Client: The target is a Mycobacteriaceae pyridoxamine 5'-phosphate oxidase N-terminal domain-containing protein: MSDEDIEAFLDSRPGWAALSTVDDDGFPHTVPLGYFRLGRDVVMGVRDGTRKVANVESNPNVSIMLEDGSSMADIRGVMIQGHARIVRDRDEAVELAREGARRRGVPESEWPTEPRPGATYIRVTPVKTSSWDYSSSTPDQA

The starting design is a 66-residue minibinder: GTRETLEAALRIADEQPDDDDLVAIAGSTVFRLQRAGIADPADRALAEEAHRKLEKFIEYYPFPNQ

Where do they meet?

Consultant: The binder's helix 2 lies against target strand residues W16, H29 and P32. Its helix 3 and the tail loop beyond reach target G34, Y35 and F36, along with the arginines R47, R104 and R116. Every verdict on binding comes from a predicted interface, so structures and outcomes alike are computed, not measured.

Client: What does the first step, P64→A in the tail, do?

Consultant: Predicted affinity decreases. P64 only grazes target D11 and R103, yet the alanine variant cannot be placed reliably. Proline's rigidity may help shape the tail.

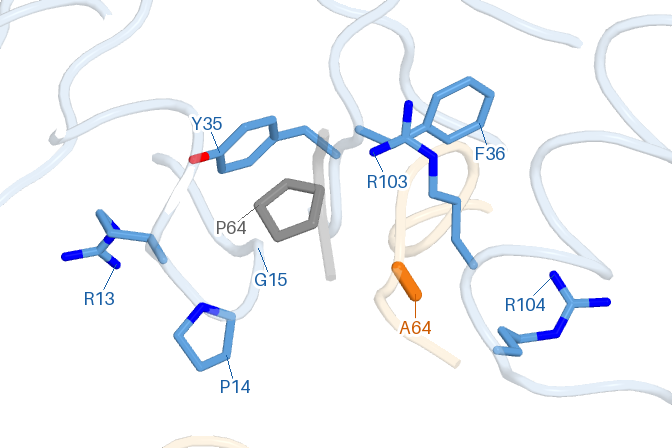
P64→A laid onto the earlier pose near target R13, P14 and R103, with the old side chain gray, the new one orange and target residues blue. Throughout, dashed lines are the polar contacts of just the one model drawn; the text goes by what most predictions agree on, which may be fewer bonds.

Client: And F57→A, in helix 3?

Consultant: It scores below the start, which remains the incumbent. F57 rests against target R47, and without the ring the pose becomes uncertain. Alanine probably offers too little surface to the long arginine side chain.

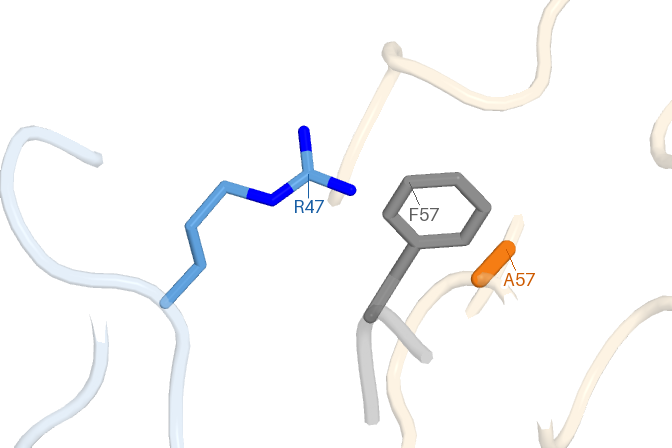
F57→A beside target R47.

Client: What about F63→D in the tail?

Consultant: Computed binding goes up sharply, making this the incumbent. F63 has no stable partner, while D63 brushes target R104. Trading an idle hydrophobic ring for a negative charge plausibly suits this arginine-rich area.

The pose also shifts. Binder F57 exchanges packing on target R47 for a backbone hydrogen bond, and binder E59 gains packing on target V46 and R116. Binder D18 loses its salt bridge to R47, and binder F31 leaves target G15. The tail's tyrosines swap places too: Y60 takes over the pocket around target G34 and F36, and Y61 moves to target W16. The gain may owe much to this rearrangement.

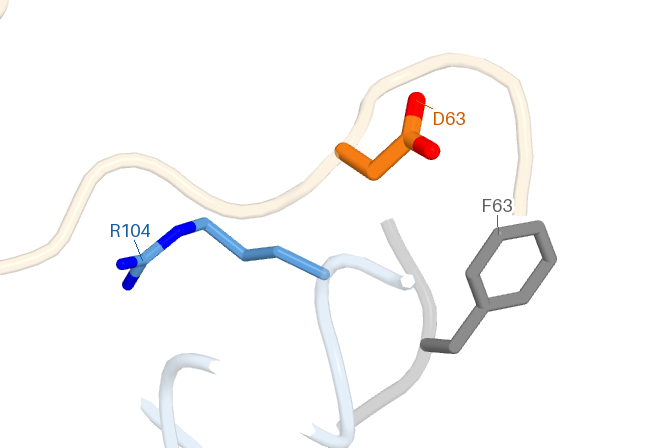
F63→D near target R104, with the old binder laid onto the new pose.

Client: How do A24→T and R35→L fare together in helix 2?

Consultant: The pair comes out far behind in the prediction. T24 adds target V31 and L33 to alanine's contact with P32. L35 meets target P14 and removes a like-charge pairing with target R13. Both look reasonable locally, but binder I58 loses target W16, and binder E59 loses target V46 and A119. Neither mutation can be blamed alone.

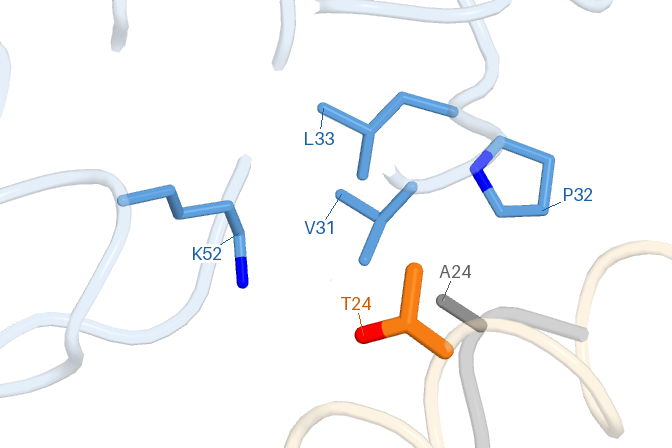
A24→T with target V31, P32 and L33.

Client: What happens with Y60→E in the tail?

Consultant: Predicted affinity decreases steeply. Y60 sits among target G34, Y35, F36, G100 and R104, whereas glutamate leaves no dependable pose. Despite the nearby arginine, this pocket seems to need a broad ring more than a charge.

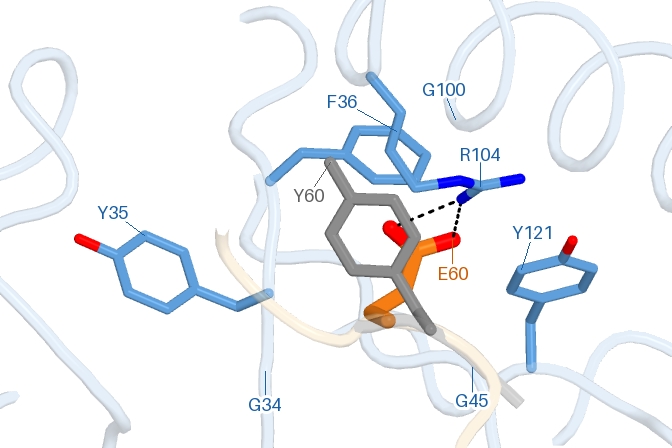
Y60→E among target G34, Y35, F36, G100 and R104.

Client: And the neutral counterpart, Y60→Q?

Consultant: It also scores far below the incumbent. The tyrosine's packing again gives way to an uncertain pose, so charge alone is unlikely to explain the glutamate result.

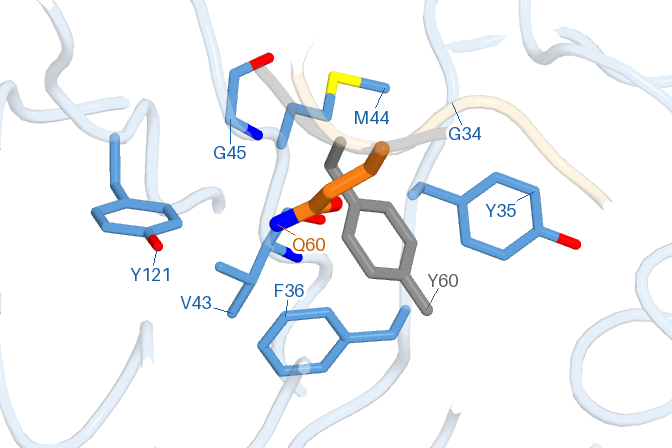
Y60→Q near target G34, Y35, F36 and G45.

Client: What about Y60→F?

Consultant: This is a poorer predicted binder, though the loss is smaller. Phenylalanine keeps the same pocket partners, while binder A24 loses target P32. The ring apparently does much of the work. The hydroxyl seems to add something, but no contact shows what.

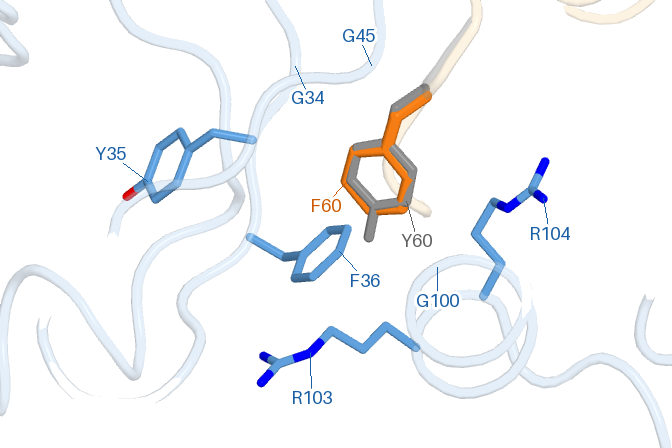
Y60→F among target G34, Y35, F36, G100 and R104.

Client: Suppose A24→T is paired with F57→Y?

Consultant: Computed binding goes down a long way. T24 again spans target V31, P32 and L33, while Y57 lies against target R47 and bonds to it backbone to backbone. The pose shifts: binder R32 gains target W16 as binder I58 loses it, and binder E59 leaves target G45 and hydrogen-bonds to target Y121. Threonine, a mediocre helix former, is common to both losing pairs, but no step isolates it.

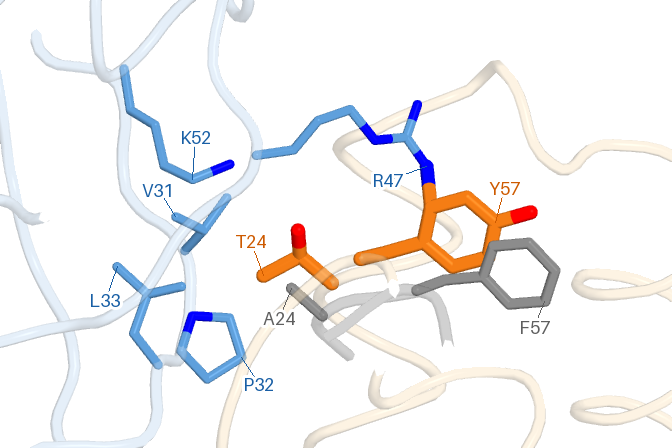
A24→T and F57→Y with target V31, P32, L33 and R47.

Client: How about D18→M, in the loop before helix 2, with Y61→L in the tail?

Consultant: They score far below the incumbent. Residue 18 still only skims target R47, and residue 61 still touches target W16, so the contacts don't explain it. Losing an aromatic partner for tryptophan could matter, as could losing a charge near arginine.

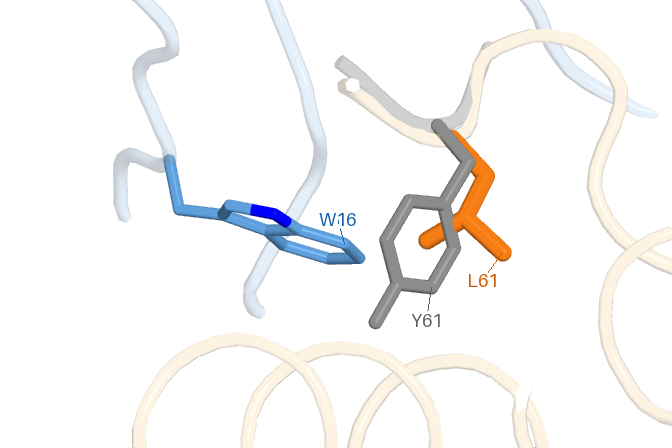
Y61→L beside target W16.

Client: What do A24→N and S28→N do in helix 2?

Consultant: Predicted affinity increases, and both join D63 in the incumbent. Residue 24 moves from target P32 to V31 and L33, while residue 28 keeps target W16 and P32. Binder D21 gives up target V31. The somewhat larger amides may fit the strand surface more closely, though their contributions cannot be separated.

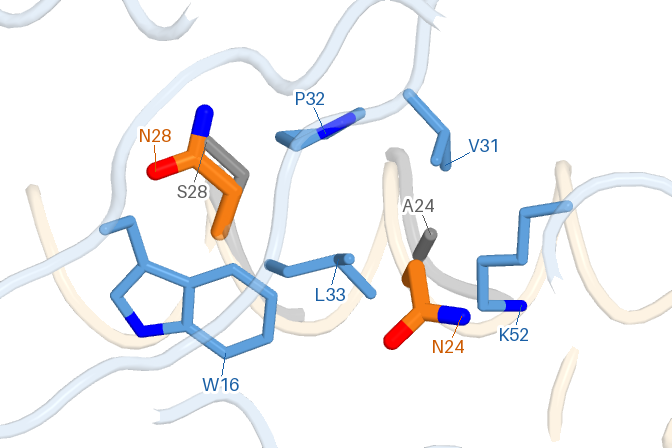
A24→N and S28→N with target W16, V31, P32 and L33.

Client: And R35→F, further along that helix?

Consultant: It is a much poorer predicted binder. R35 sits near the like charge of target R13, yet phenylalanine there leaves the binder without a trustworthy placement. The contacts give no clear reason, although both variants with a hydrophobic residue here fall far behind.

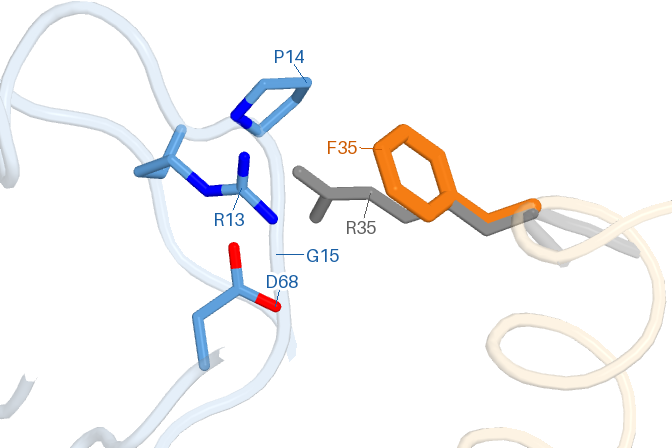
R35→F laid onto the earlier pose near target R13, P14 and D68.

Client: What follows from F31→G, also in helix 2?

Consultant: Computed binding goes down heavily. F31 covers target P14 and W16, and glycine holds no lasting contact. Binder N24 also loses target L33, and binder F57 loses its backbone bond to target R47. Glycine removes hydrophobic surface and may loosen the helix as well.

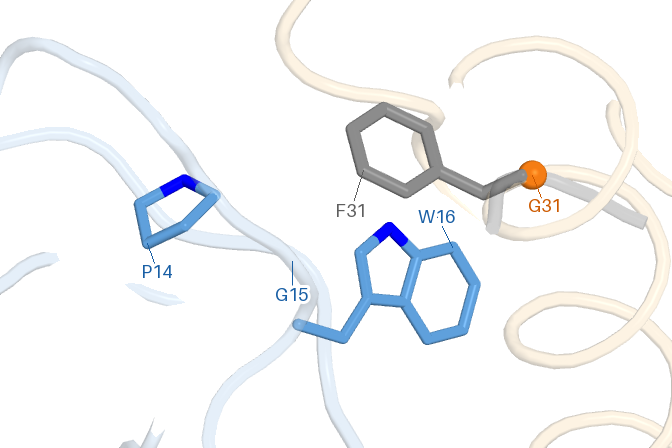
F31→G by target P14, G15 and W16.

Client: Back in the tail, what does Y60→V do?

Consultant: It comes out far behind in the prediction. Valine touches only target G45, losing all of tyrosine's pocket partners. Being hydrophobic seems insufficient without the reach and flat face of a ring.

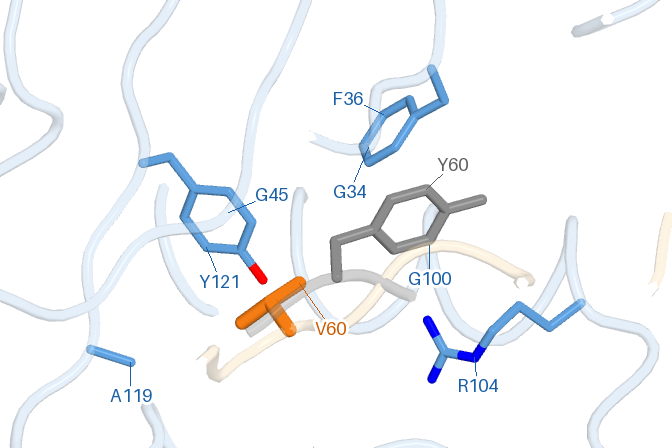
Y60→V with target G34, F36, G45, G100 and R104.

Client: How does N28→W in helix 2 fare with P62→F in the tail?

Consultant: Predicted affinity decreases greatly. W28 keeps target W16 and P32 as partners. P62 nestles against target P14, G15, W16 and G34, but F62 retains only G15, and binder F57 loses its backbone bond to target R47. Compact proline probably fits better, though the bulky tryptophan may share the blame.

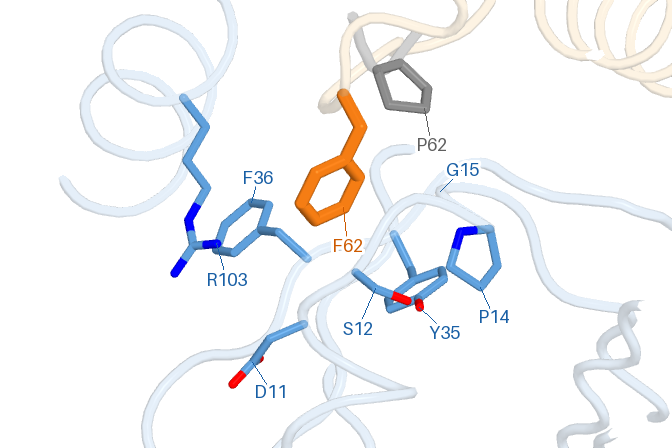
P62→F near target P14, G15, Y35 and F36.

Client: And N24→W by itself?

Consultant: That scores far below the incumbent. Asparagine lies against target V31 and L33, while tryptophan yields no convincing pose. There is probably too little room between helix and strand for so large a ring system.

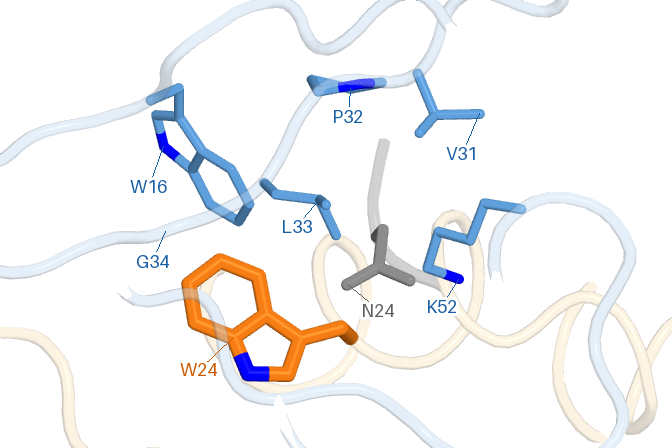
N24→W with target V31, P32 and L33.

Client: What about E59→P, just past helix 3?

Consultant: It comes out ahead in the prediction and is carried forward. Proline keeps glutamate's packing on target G45, V46, R47, R116 and A119. The salt bridge to R116 goes, as does binder Q66's hydrogen bond to the backbone of target R103. Stiffening the loop in a suitable shape may more than repay those losses.

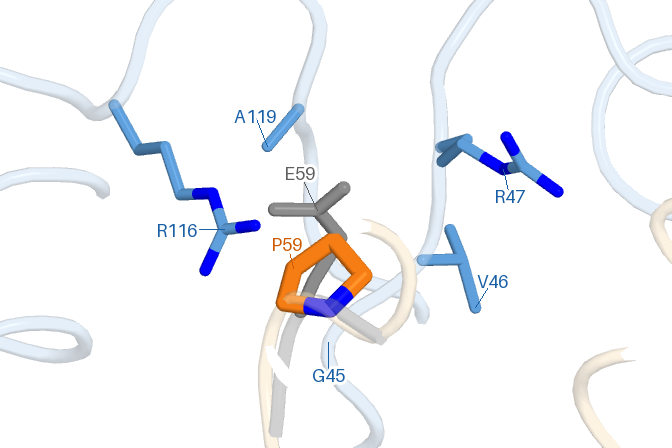
E59→P among target G45, V46, R47, R116 and A119.

Client: How does F31→V compare?

Consultant: Computed binding goes down. Valine keeps target W16 but loses P14. Together with the glycine result, this suggests that the position needs a side chain large enough to span both.

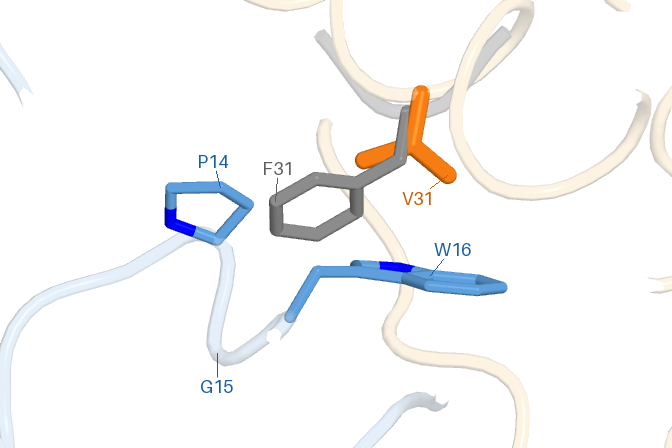
F31→V by target P14, G15 and W16.

Client: And Y61→F in the tail?

Consultant: Predicted affinity is essentially unchanged, so the incumbent keeps Y61. Either ring rests on target W16, suggesting that the hydroxyl is dispensable here. F61 adds a backbone hydrogen bond to target R104, and binder F31 and Q66 pick up target G15 and R103 respectively, without evident benefit.

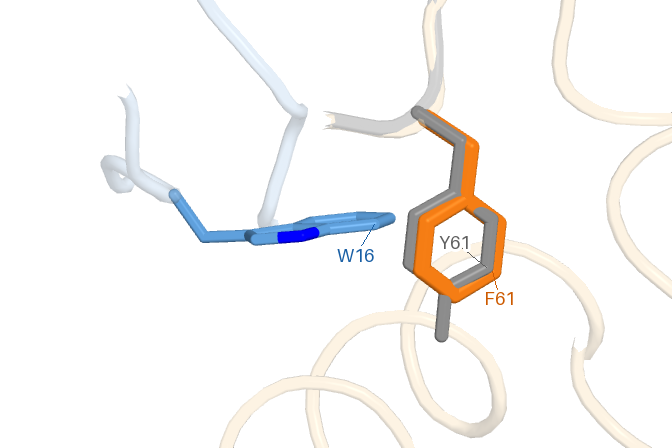
Y61→F beside target W16.

Client: What does G27→L do in helix 2?

Consultant: It gives a poorer predicted binder. Leucine presses on target W16, which glycine hardly reaches, and binder D21 gains a salt bridge to target K52. However, binder N24, F31 and I58 lose target V31, P14 and W16 respectively. The added bulk seems to displace neighbouring contacts.

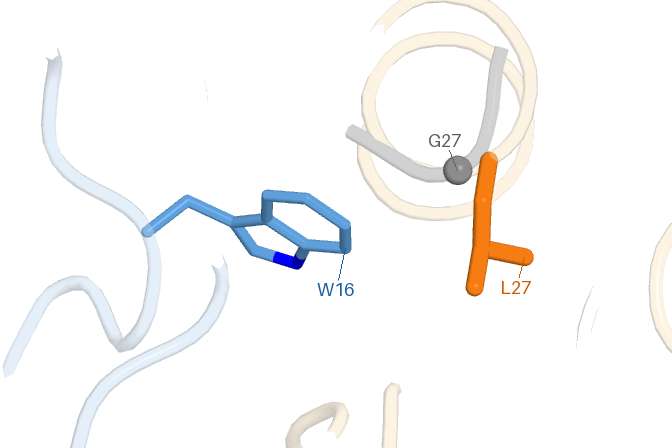
G27→L beside target W16.

Client: Which design leads overall?

Consultant: The one carrying A24→N, S28→N, E59→P and F63→D, a far better predicted binder than the start, with a confidently modelled interface: GTRETLEAALRIADEQPDDDDLVNIAGNTVFRLQRAGIADPADRALAEEAHRKLEKFIPYYPDPNQ

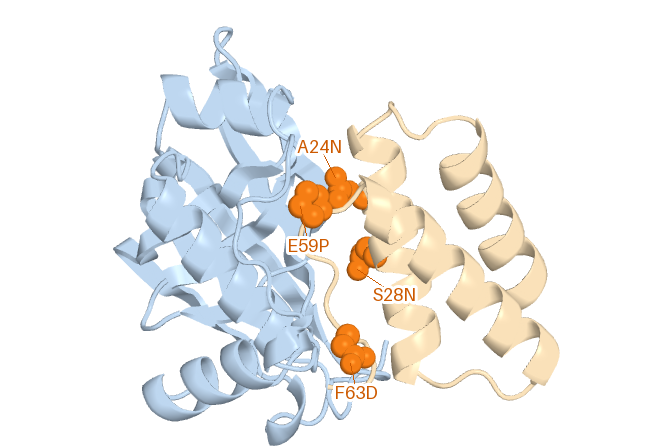
The final complex, with the target pale blue, the binder pale orange and side chains that differ from the start as orange spheres.

Client: So what does this target want from a binder?

Consultant: The predictions favor a tail of prolines and aromatic rings. P59 lies on target G45 to R47, Y60 fills the pocket at target G34, Y35 and F36, tyrosine or phenylalanine at 61 meets target W16, and P62 tucks against target G15. Aspartate is strongly preferred to phenylalanine at 63, and proline to alanine at 64.

In the binder's helices, they favor asparagines at 24 and 28 as a pair, a large ring at 31 across target P14 and W16, and keeping R35 and F57. Binder D20 and E55 form salt bridges with the target's basic residues, though no step tests them.

The predictions argue against non-aromatic residues at 60, smaller side chains at 31 or 57, bulky ones at 24 or 27, and hydrophobic ones at 35. They favor preserving the fit of the whole interface over adding a contact at its neighbours' expense.